User: The target is carboxymuconolactone decarboxylase from Burkholderia sp. 8Y: MFPLDQAFERVKPRFTEQRGYWSDQLQSMVRSSPALFEGYTAFSSTPWRAGTLAPVGKELLYAAIDVSTTHLFEPGVRIHTRNALRYGATPAQILQAVQIISCVGMQSFLMGAPQVRPATK

The starting binder is an antibody Fv: VH: EVQLVESGGGLVQPGGSLRLSCAASGFTIYFSLMHWVRQAPGKGLEWVARIVPEDGDTRYADSVKGRFTISADTSKNTAYLQMNSLRAEDTAVYYCAREVILKDSGDIDIFYWGQGTLVTVSS VL: DIQMTQSPSSLSASVGDRVTITCRASQDLSLLGVNDVAWYQQKPGKAPKLLIYWADNLESGVPSRFSGSGSGTDFTLTISSLQPEDFATYYCQQIFSVPLTFGQGTKVEIK

Predicted complex (target, then binder):
């Protein structure tokens, strides 16, 4: 048995137990660095261990971050929107989350506009 | 190996009660959505209920609301359907199904189905 | 509740034929580019088997002769060259919102 095969046998069951899924991206991470993956497993599992924030809330946070102007990560928006629906969010709630993030993007204007106007006016 | 094994089906009189079990192996139900779907003899599929074991959130079809209760016991890795006030139209094969929540674009089946358990409601 | 209207209810076809089954939702099922429709195959006495998810994504292990298309309210399952093992009943399902609803089914029979 090769050392990488032994690493998969050890790390895959642990991550699946703590996070509940597996993917090709995770498979690639293990191939690149099993040690990094072990650290990632411990780090990334913390929010899921206690269940304090409901799964729908977690998915809405992911969708909101991914739709923000600093990310604009469309695949993540699609996945987390779908997951939010599965966990019980309504389409209206998801669109409201998107609207809120759009308002945060408006901060560029709110911060920038005072810098352009004449002094004391 | 992912498996879902339904049990608890049988013959029951109208107005009676029955409790179905869905024992899962090869994965933890905690991170899944667990569903019950039924199929009356010779008829199509009808979704019945779903639970999110992680937070206990439950949803029901209007046809069963108030009569059926879905629950989960993560320590036994088992989902349940408590069926009360049974009617003849509840006669069906009841399937347990696991919905996998995709965290990225992997090759995972979205729904895994058990083999079903027959519930017959008749005098 | 979202109604899923599937057409036809049944069809007869020969091996090698191209088969098309349609499913119409009573409301728009797209949200931010997501079309939450699944297609299932069911053989007598067996549990349903997933073929297509998100309207057009082929499930792992499903032959490439199966394909899905559509968006919004109109969805289609296509079998490009029908094989003997494809004679079954097919269901669409919306997974957009609860209650999760199925089409009434399409029985594909050998001619």
């Amino acid at each position: 048995m090769f050392p990488l095969d032994q690493a998969f046998e050890r790390v895959k069951p642990r991550f699946t137990e703590q996070r509940g899924y597996w993917s090709d991206q995770l498979q690639s991470m293990v191939r690149s660095s099993p040690a990094l993956f072990e650290g990632y497993t411990a780090f990334s599992s913390t929010p899921w261990r206690a269940g304090t924030l409901a799964p729908v809330g977690k998915e809405l946070l992911y969708a909101a971050i991914d739709v923000s102007t600093t990310h604009l990560f469309e695949p993540g928006v699609r996945i987390h929107t779908r997951n939010a629906l599965r966990y019980g969010a309504t389409p209206a709630q998801i669109l409201q989350a998107v609207q809120i993030i759009s308002c945060v993007g408006m901060q560029s204007f709110l911060m920038g506009a005072p810098q352009v106007r004449p002094a004391t006016k | 190996e992912v498996q879902l094994v339904e049990s608890g089906g049988g013959l029951v009189q109208p107005g009676g009660s029955l409790r179905l079990s869905c024992a899962a192996s090869g994965f933890t139900i905690y991170f899944s959505l667990m569903h019950w779907v039924r199929q009356a003899p010779g008829k199509g599929l009808e979704w019945v209920a779903r639970i999110v074991p992680e937070d206990g959130d439950t949803r029901y079809a209007d046809s069963v609301k108030g009569r059926f209760t879905i629950s989960a016991d993560t320590s036994k890795n088992t989902a349940y359907l408590q069926m009360n006030s049974l009617r003849a139209e509840d006669t069906a094969v009841y399937y347990c199904a696991r919905e996998v929540i995709l965290k990225d674009s992997g090759d995972i089946d979205i729904f895994y189905w058990g083999q079903g358990t027959l519930v017959t409601v008749s005098s | 509740d979202i109604q899923m209207t599937q057409s036809p209810s049944s069809l007869s076809a020969s091996v090698g034929d191209r088969v098309t089954i349609t499913c119409r939702a009573s409301q728009d099922l797209s949200l931010l580019g997501v079309n939450d429709v699944a297609w299932y195959q069911q053989k007598p006495g067996k549990a349903p088997k997933l073929l297509i998810y998100w309207a057009d994504n082929l499930e792992s292990g499903v032959p490439s002769r199966f394909s899905g298309s559509g968006s919004g309210t109109d969805f289609t399952l296509t079998i490009s060259s029908l094989q003997p093992e494809d004679f079954a009943t097919y269901y669409c399902q919306q997974i957009f919102s609860v209650p999760l609803t199925f089409g009434q089914g399409t029985k594909v029979e050998i001619k």

How does it sit?

Advisor: All structures and binding outcomes here are computed, not measured. H: and L: mark the binder's heavy and light chains, each numbered sequentially; unprefixed residues are the target's.

The antibody centers on a helix bearing Arg82 and Arg86. L:Asp36 forms salt bridges with both, and H:Glu99 with Arg86. To one side, H:Phe31 rests against Gln18, Arg19, Gly20 and Trp48. To the other, light-chain loops cover a hydrophobic patch around Leu85, Pro91 and Leu95.

User: What happens with H:Asp104→Ser and H:Ser105→Glu?

Advisor: The pair ranks higher and becomes the parent sequence, the running best on which trials build. H:Ser104 gives up the aspartate's hydrogen bond to Ser23, while H:Glu105 settles against Pro75. Nearby, H:Asp109 gains salt bridges to Arg82 and Arg86, suggesting a better-seated loop.

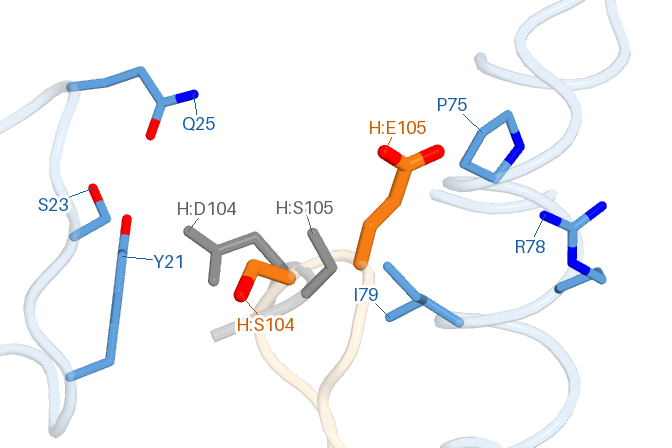
H:Asp104→Ser and H:Ser105→Glu, old side chains gray and new orange, with the target's Ser23, Pro75 and Ile79 in blue. Only one of the repeated predictions is pictured each time, with dashes for its possible hydrogen bonds; the text follows the consensus of the predictions, so the two can differ.

User: And H:Phe31→Tyr with H:Leu102→Pro?

Advisor: This trial ranks lower. H:Tyr31 hydrogen-bonds to the Gln18 backbone but leaves Trp48, and H:Pro102 loses the leucine's contacts with Ile79 and Arg82. The lost packing probably outweighs the new bond.

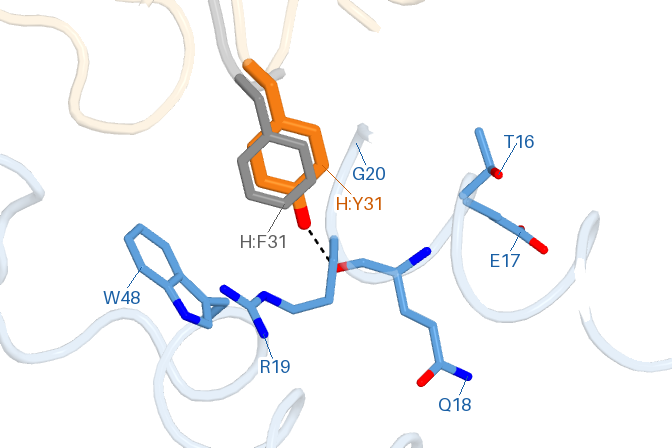
H:Phe31→Tyr beside Gln18 and Trp48.

User: How about H:Leu33→Phe, H:Asp55→Glu and H:Glu99→Gln?

Advisor: They rank worse. The first two keep their partners, but neutral H:Gln99 cannot maintain the salt bridge to Arg86, a plausible cost. H:Glu54 also loses its bridge to Lys58.

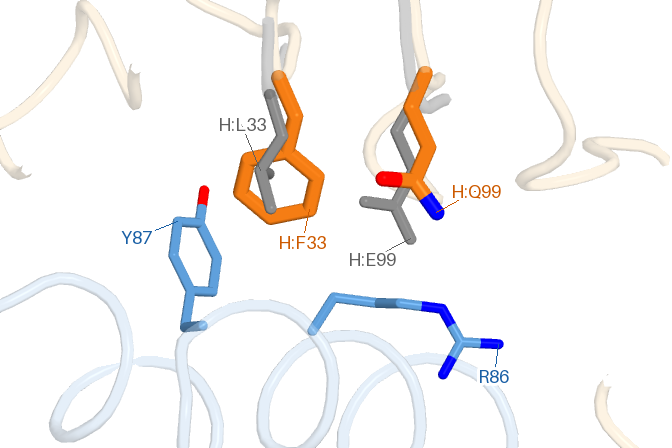
H:Leu33→Phe and H:Glu99→Gln with Arg86 and Tyr87.

User: What of H:Phe31→Trp, H:Asp109→Gln and L:Leu31→Trp?

Advisor: The ranking is essentially unchanged, so the parent sequence stays. H:Trp31 keeps the phenylalanine's contacts and bonds to the Glu17 backbone, while L:Trp31 covers more of the hydrophobic patch. H:Gln109 trades both arginine salt bridges for hydrogen bonds, perhaps cancelling those gains.

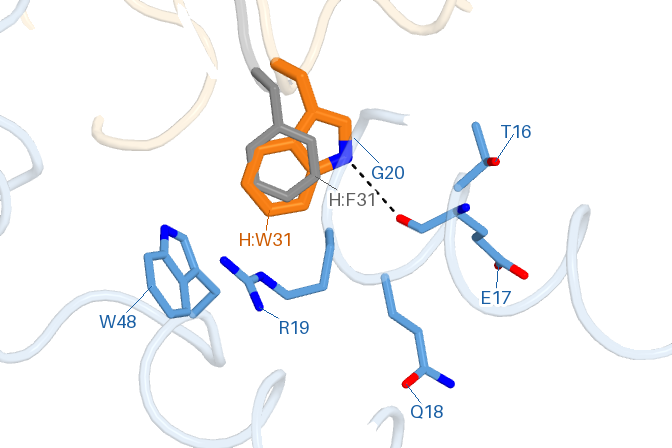
H:Phe31→Trp near Glu17 and Trp48.

User: And H:Glu99→Gly with H:Asp109→Lys?

Advisor: By the model, this variant is far less likely to bind. Its placement is too uncertain to read contacts from, but removing two acids and adding a positive charge beside Arg82 and Arg86 plausibly turns attraction into repulsion.

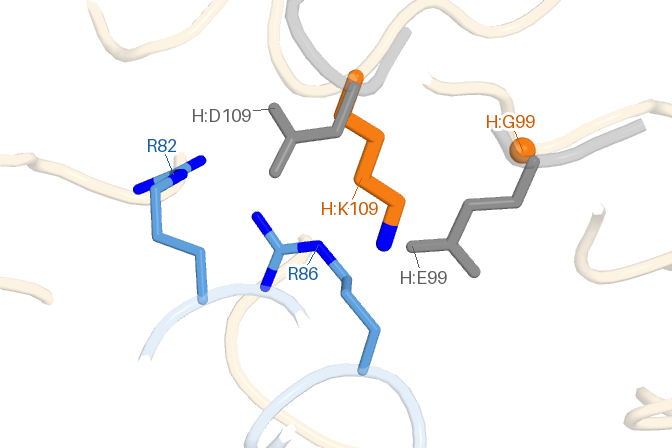
H:Glu99→Gly and H:Asp109→Lys, overlaid on the earlier pose beside Arg82 and Arg86.

User: What do H:Glu54→Leu and H:Leu102→His do?

Advisor: They are predicted to destabilize the complex. H:Leu54 reaches Trp48 and Tyr87 but forfeits the Lys58 salt bridge. The more polar H:His102 leaves Ile79 and Arg82, and H:Asp109 loses both arginine bridges. Either replacement could be responsible.

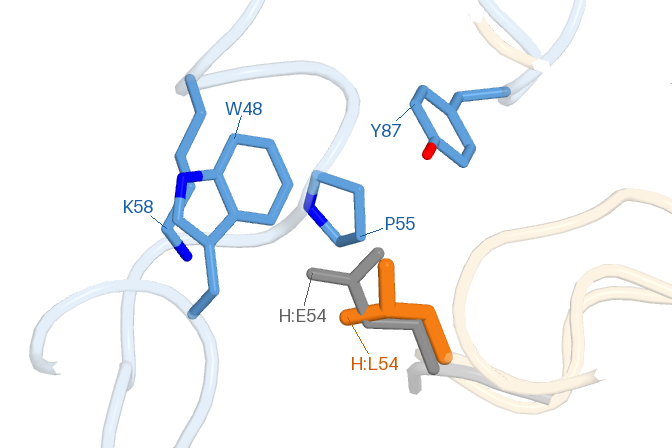
H:Glu54→Leu among Trp48, Pro55, Lys58 and Tyr87.

User: How do H:Lys103→His, L:Asp36→Tyr and L:Ile95→Glu fare?

Advisor: Together they rank better and enter the parent sequence. H:His103 stays against Tyr21, and L:Glu95 keeps a backbone hydrogen bond to Arg86. L:Tyr36 exchanges the aspartate's salt bridges for packing against Arg82 and Leu85. Arg82 now pairs with H:Glu99 instead of H:Asp109 and bonds to the H:Val100 backbone, so it may benefit from aromatic cover while keeping a countercharge.

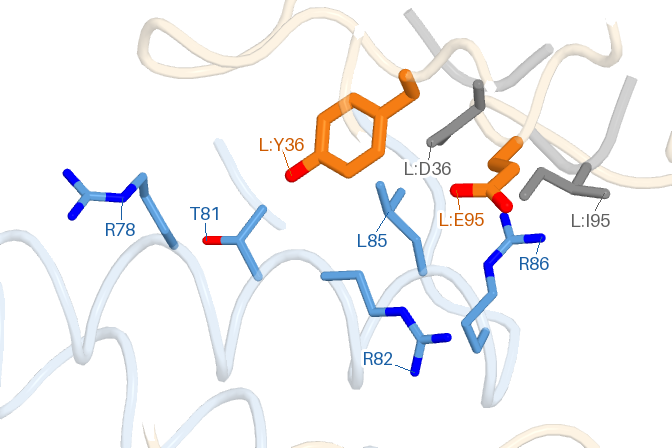
L:Asp36→Tyr and L:Ile95→Glu with Arg82, Leu85 and Arg86.

User: What about H:Leu33→Arg, H:Ser104→Asn and L:Phe96→Trp?

Advisor: This trial ranks far lower. H:Arg33 adds a hydrogen bond to Tyr87 but puts positive charge against Arg86, which is probably unfavorable, and L:Glu95 loses its backbone bond there. H:Asn104 meets Phe73, while L:Trp96 remains on Pro91.

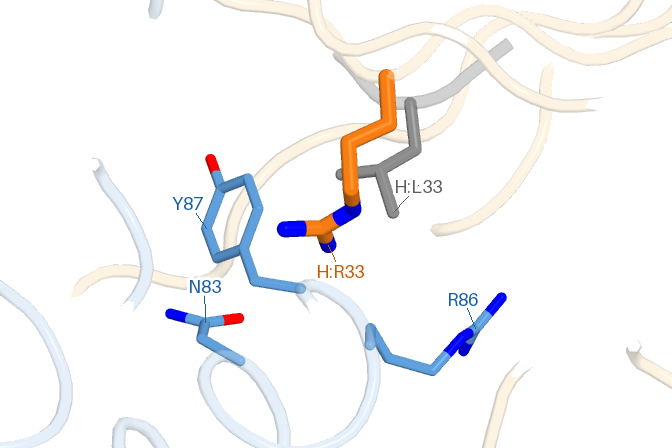
H:Leu33→Arg beside Asn83, Arg86 and Tyr87.

User: And H:Tyr30→Glu, H:Asp55→Ile and L:Leu32→Phe?

Advisor: The combination ranks worse. Neither H:Tyr30 nor H:Glu30 has a lasting contact, H:Ile55 stays on Pro55, and L:Phe32 spreads from Leu95 onto Thr81, Ile94 and Val98. Beyond H:Glu54 slipping off Pro55, the contacts offer little explanation.

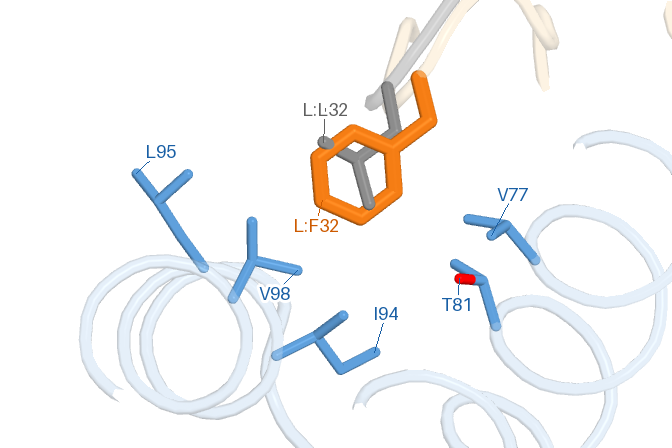
L:Leu32→Phe near Thr81, Ile94, Leu95 and Val98.

User: What follows from H:Arg50→Asn, H:Asp55→Asn and L:Glu95→Tyr?

Advisor: Binding becomes less likely, by the model. H:Asn50 seems too short to keep the arginine's hydrogen bonds to the Arg86 and Tyr87 backbone. L:Tyr95 lies against Arg86 but removes a neighboring negative charge. H:Asn55 still touches Pro55.

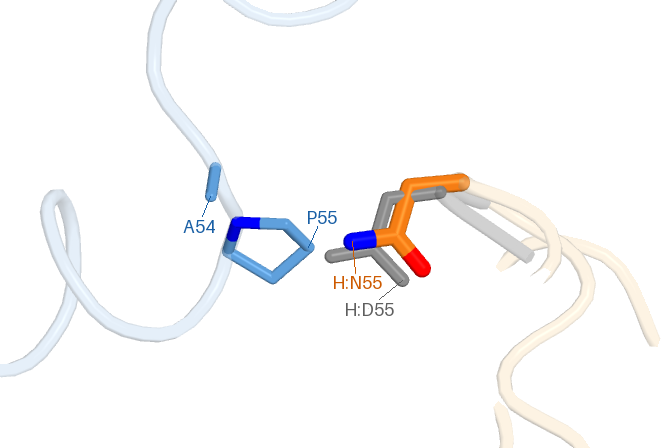
H:Asp55→Asn beside Ala54 and Pro55.

User: How about H:Phe31→Leu with H:Glu99→Phe?

Advisor: These are predicted to destabilize the complex greatly. The smaller H:Leu31 loses Gln18 and Trp48, while H:Phe99 cannot form the Arg82 salt bridge. Packing and charge pairing appear to suffer at once.

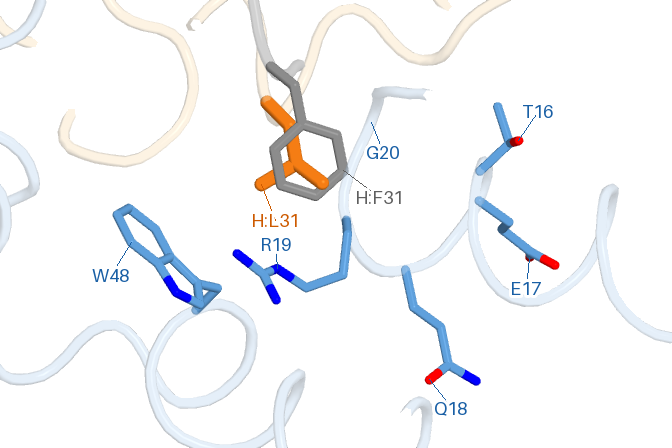
H:Phe31→Leu with Gln18, Arg19, Gly20 and Trp48.

User: And H:Val52→Tyr with L:Tyr36→Ser?

Advisor: That pair ranks far worse. L:Ser36 loses Arg82 and only grazes Leu85. H:Tyr52 gains Pro55 and a hydrogen bond to Tyr87, but its bulk may displace its neighbors, since H:Leu33 and H:Glu54 lose their packing on Tyr87 and Pro55, respectively.

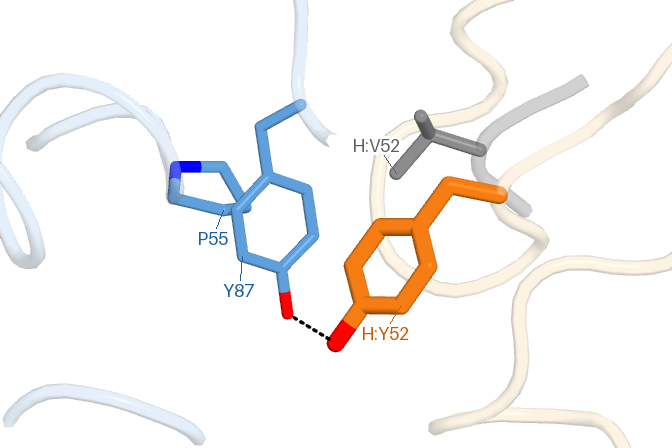
H:Val52→Tyr beside Pro55 and Tyr87.

User: What do H:Glu99→Ile and L:Leu32→Met do?

Advisor: They rank lower. H:Ile99 gives up the Arg82 salt bridge, and the backbone bond from H:Val100 shifts to Arg86. New bridges to Arg86, and L:Met32 reaching Thr81 and Val98, apparently do not compensate.

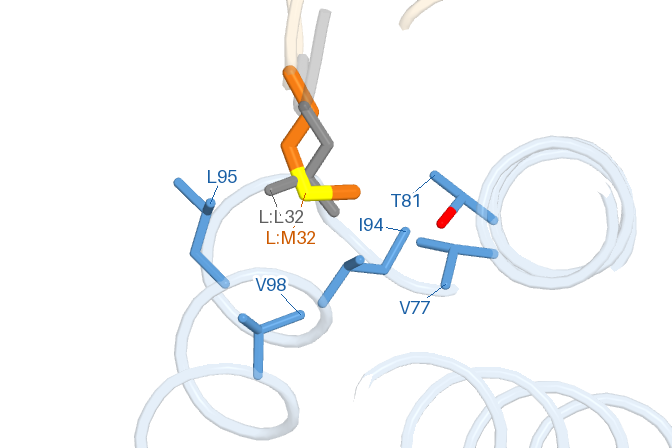
L:Leu32→Met near Thr81, Leu95 and Val98.

User: What about H:Arg50→Tyr and L:Leu32→Pro?

Advisor: The model finds this variant much less likely to bind and cannot place it reliably. Tyrosine may forfeit the bonds from H:Arg50 to the target's backbone, and proline may distort the loop facing Leu95.

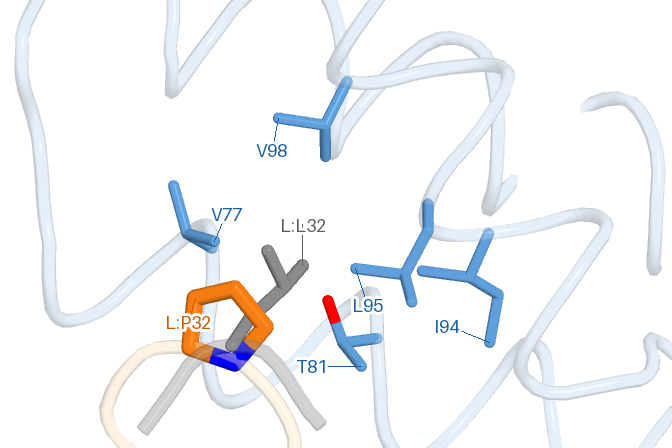
L:Leu32→Pro with Val77, Thr81 and Leu95.

User: And H:Phe31→Asn with L:Phe96→Leu?

Advisor: This trial ranks worse. L:Leu96 preserves the Pro91 contact, whereas small, polar H:Asn31 loses Gln18 and Trp48, making it the likelier cause.

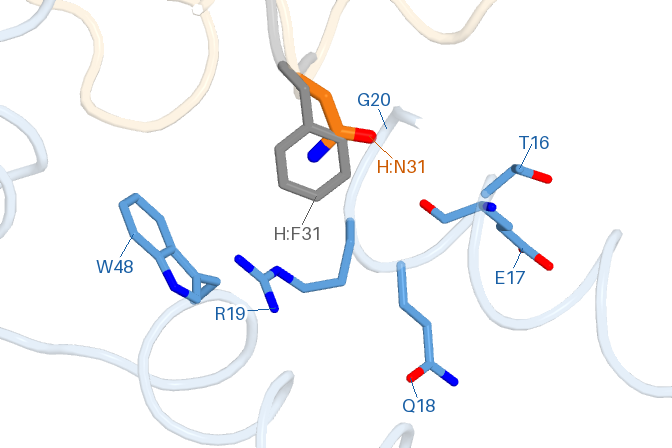
H:Phe31→Asn near Gln18 and Trp48.

User: How do H:Phe31→Trp, H:Val100→Arg and L:Phe96→Leu fare?

Advisor: They are predicted to stabilize the complex and join the parent sequence. H:Trp31 retains the aromatic packing, Trp48 included, and adds a hydrogen bond to the Glu17 backbone. H:Arg100 keeps its backbone bond to Arg82, and L:Leu96 stays on Pro91. Tryptophan offers the visible gain, but it also appeared in a trial with unchanged rank, so the credit belongs to the set.

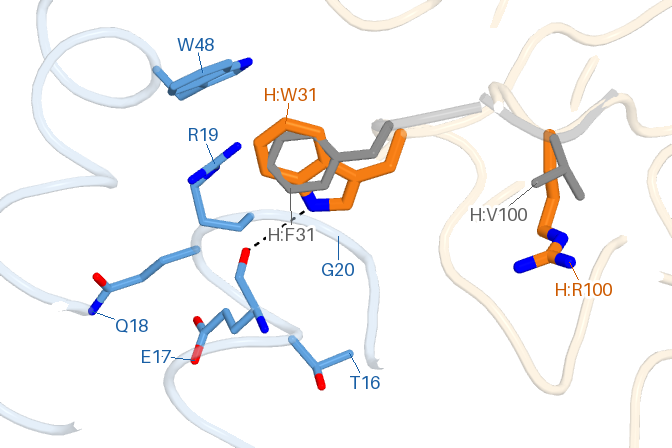
H:Phe31→Trp and H:Val100→Arg, with Glu17, Gln18 and Trp48 drawn.

User: What of H:Trp31→Tyr, H:Ile110→Arg and L:Glu95→Asp?

Advisor: They rank lower. H:Tyr31 moves its hydrogen bond to Gln18 and loses Trp48, while H:Arg110 brings like charge close to Arg82. Either could hurt; L:Asp95 preserves the bonds to Arg86.

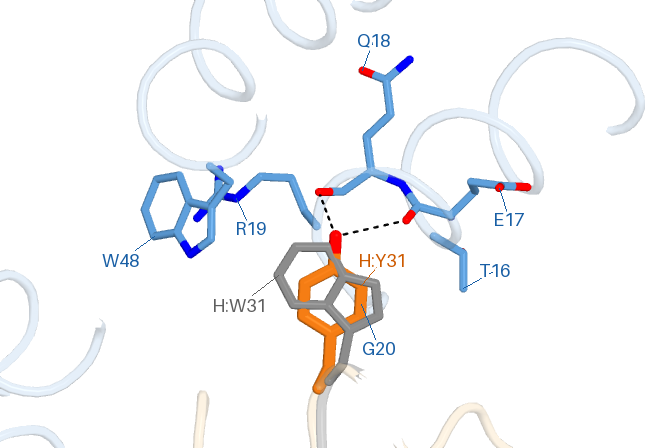
H:Trp31→Tyr beside Glu17, Gln18 and Trp48.

User: Which design ranks best overall?

Advisor: The one carrying H:Trp31, H:Arg100, H:His103, H:Ser104, H:Glu105, L:Tyr36, L:Glu95 and L:Leu96. It ranks far higher than the start, with moderate confidence in its predicted interface.

Its sequence is: VH: EVQLVESGGGLVQPGGSLRLSCAASGFTIYWSLMHWVRQAPGKGLEWVARIVPEDGDTRYADSVKGRFTISADTSKNTAYLQMNSLRAEDTAVYYCARERILHSEGDIDIFYWGQGTLVTVSS VL: DIQMTQSPSSLSASVGDRVTITCRASQDLSLLGVNYVAWYQQKPGKAPKLLIYWADNLESGVPSRFSGSGSGTDFTLTISSLQPEDFATYYCQQELSVPLTFGQGTKVEIK

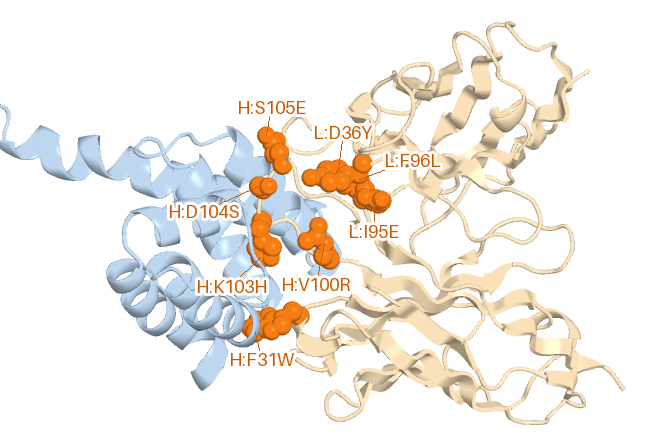
The whole final complex, target pale blue and binder pale orange, with side chains that differ from the start as orange spheres.

User: What does this target want from a binder?

Advisor: The replacements came in groups, so individual preferences are inferences. The predictions chiefly favor acids around Arg82 and Arg86, supplied by H:Glu99 and L:Glu95; every trial replacing H:Glu99 ranks lower. They also favor an aromatic L:Tyr36 over Arg82 and Leu85, and a long hydrogen-bond donor, H:Arg50, reaching the target's backbone.

Around that center, they favor a ring that reaches Trp48, as H:Trp31 does, an aliphatic H:Leu102 against Ile79, and H:Glu105, which ends up paired with Arg78. Light-chain leucines appear sufficient for the hydrophobic patch, where larger side chains bring no evident benefit.

The predictions disfavor new positive side chains aimed at the two arginines, extra bulk in place of H:Val52, prolines in place of the contacting leucines, and replacements that give up the heavy chain's aromatic contact with Trp48.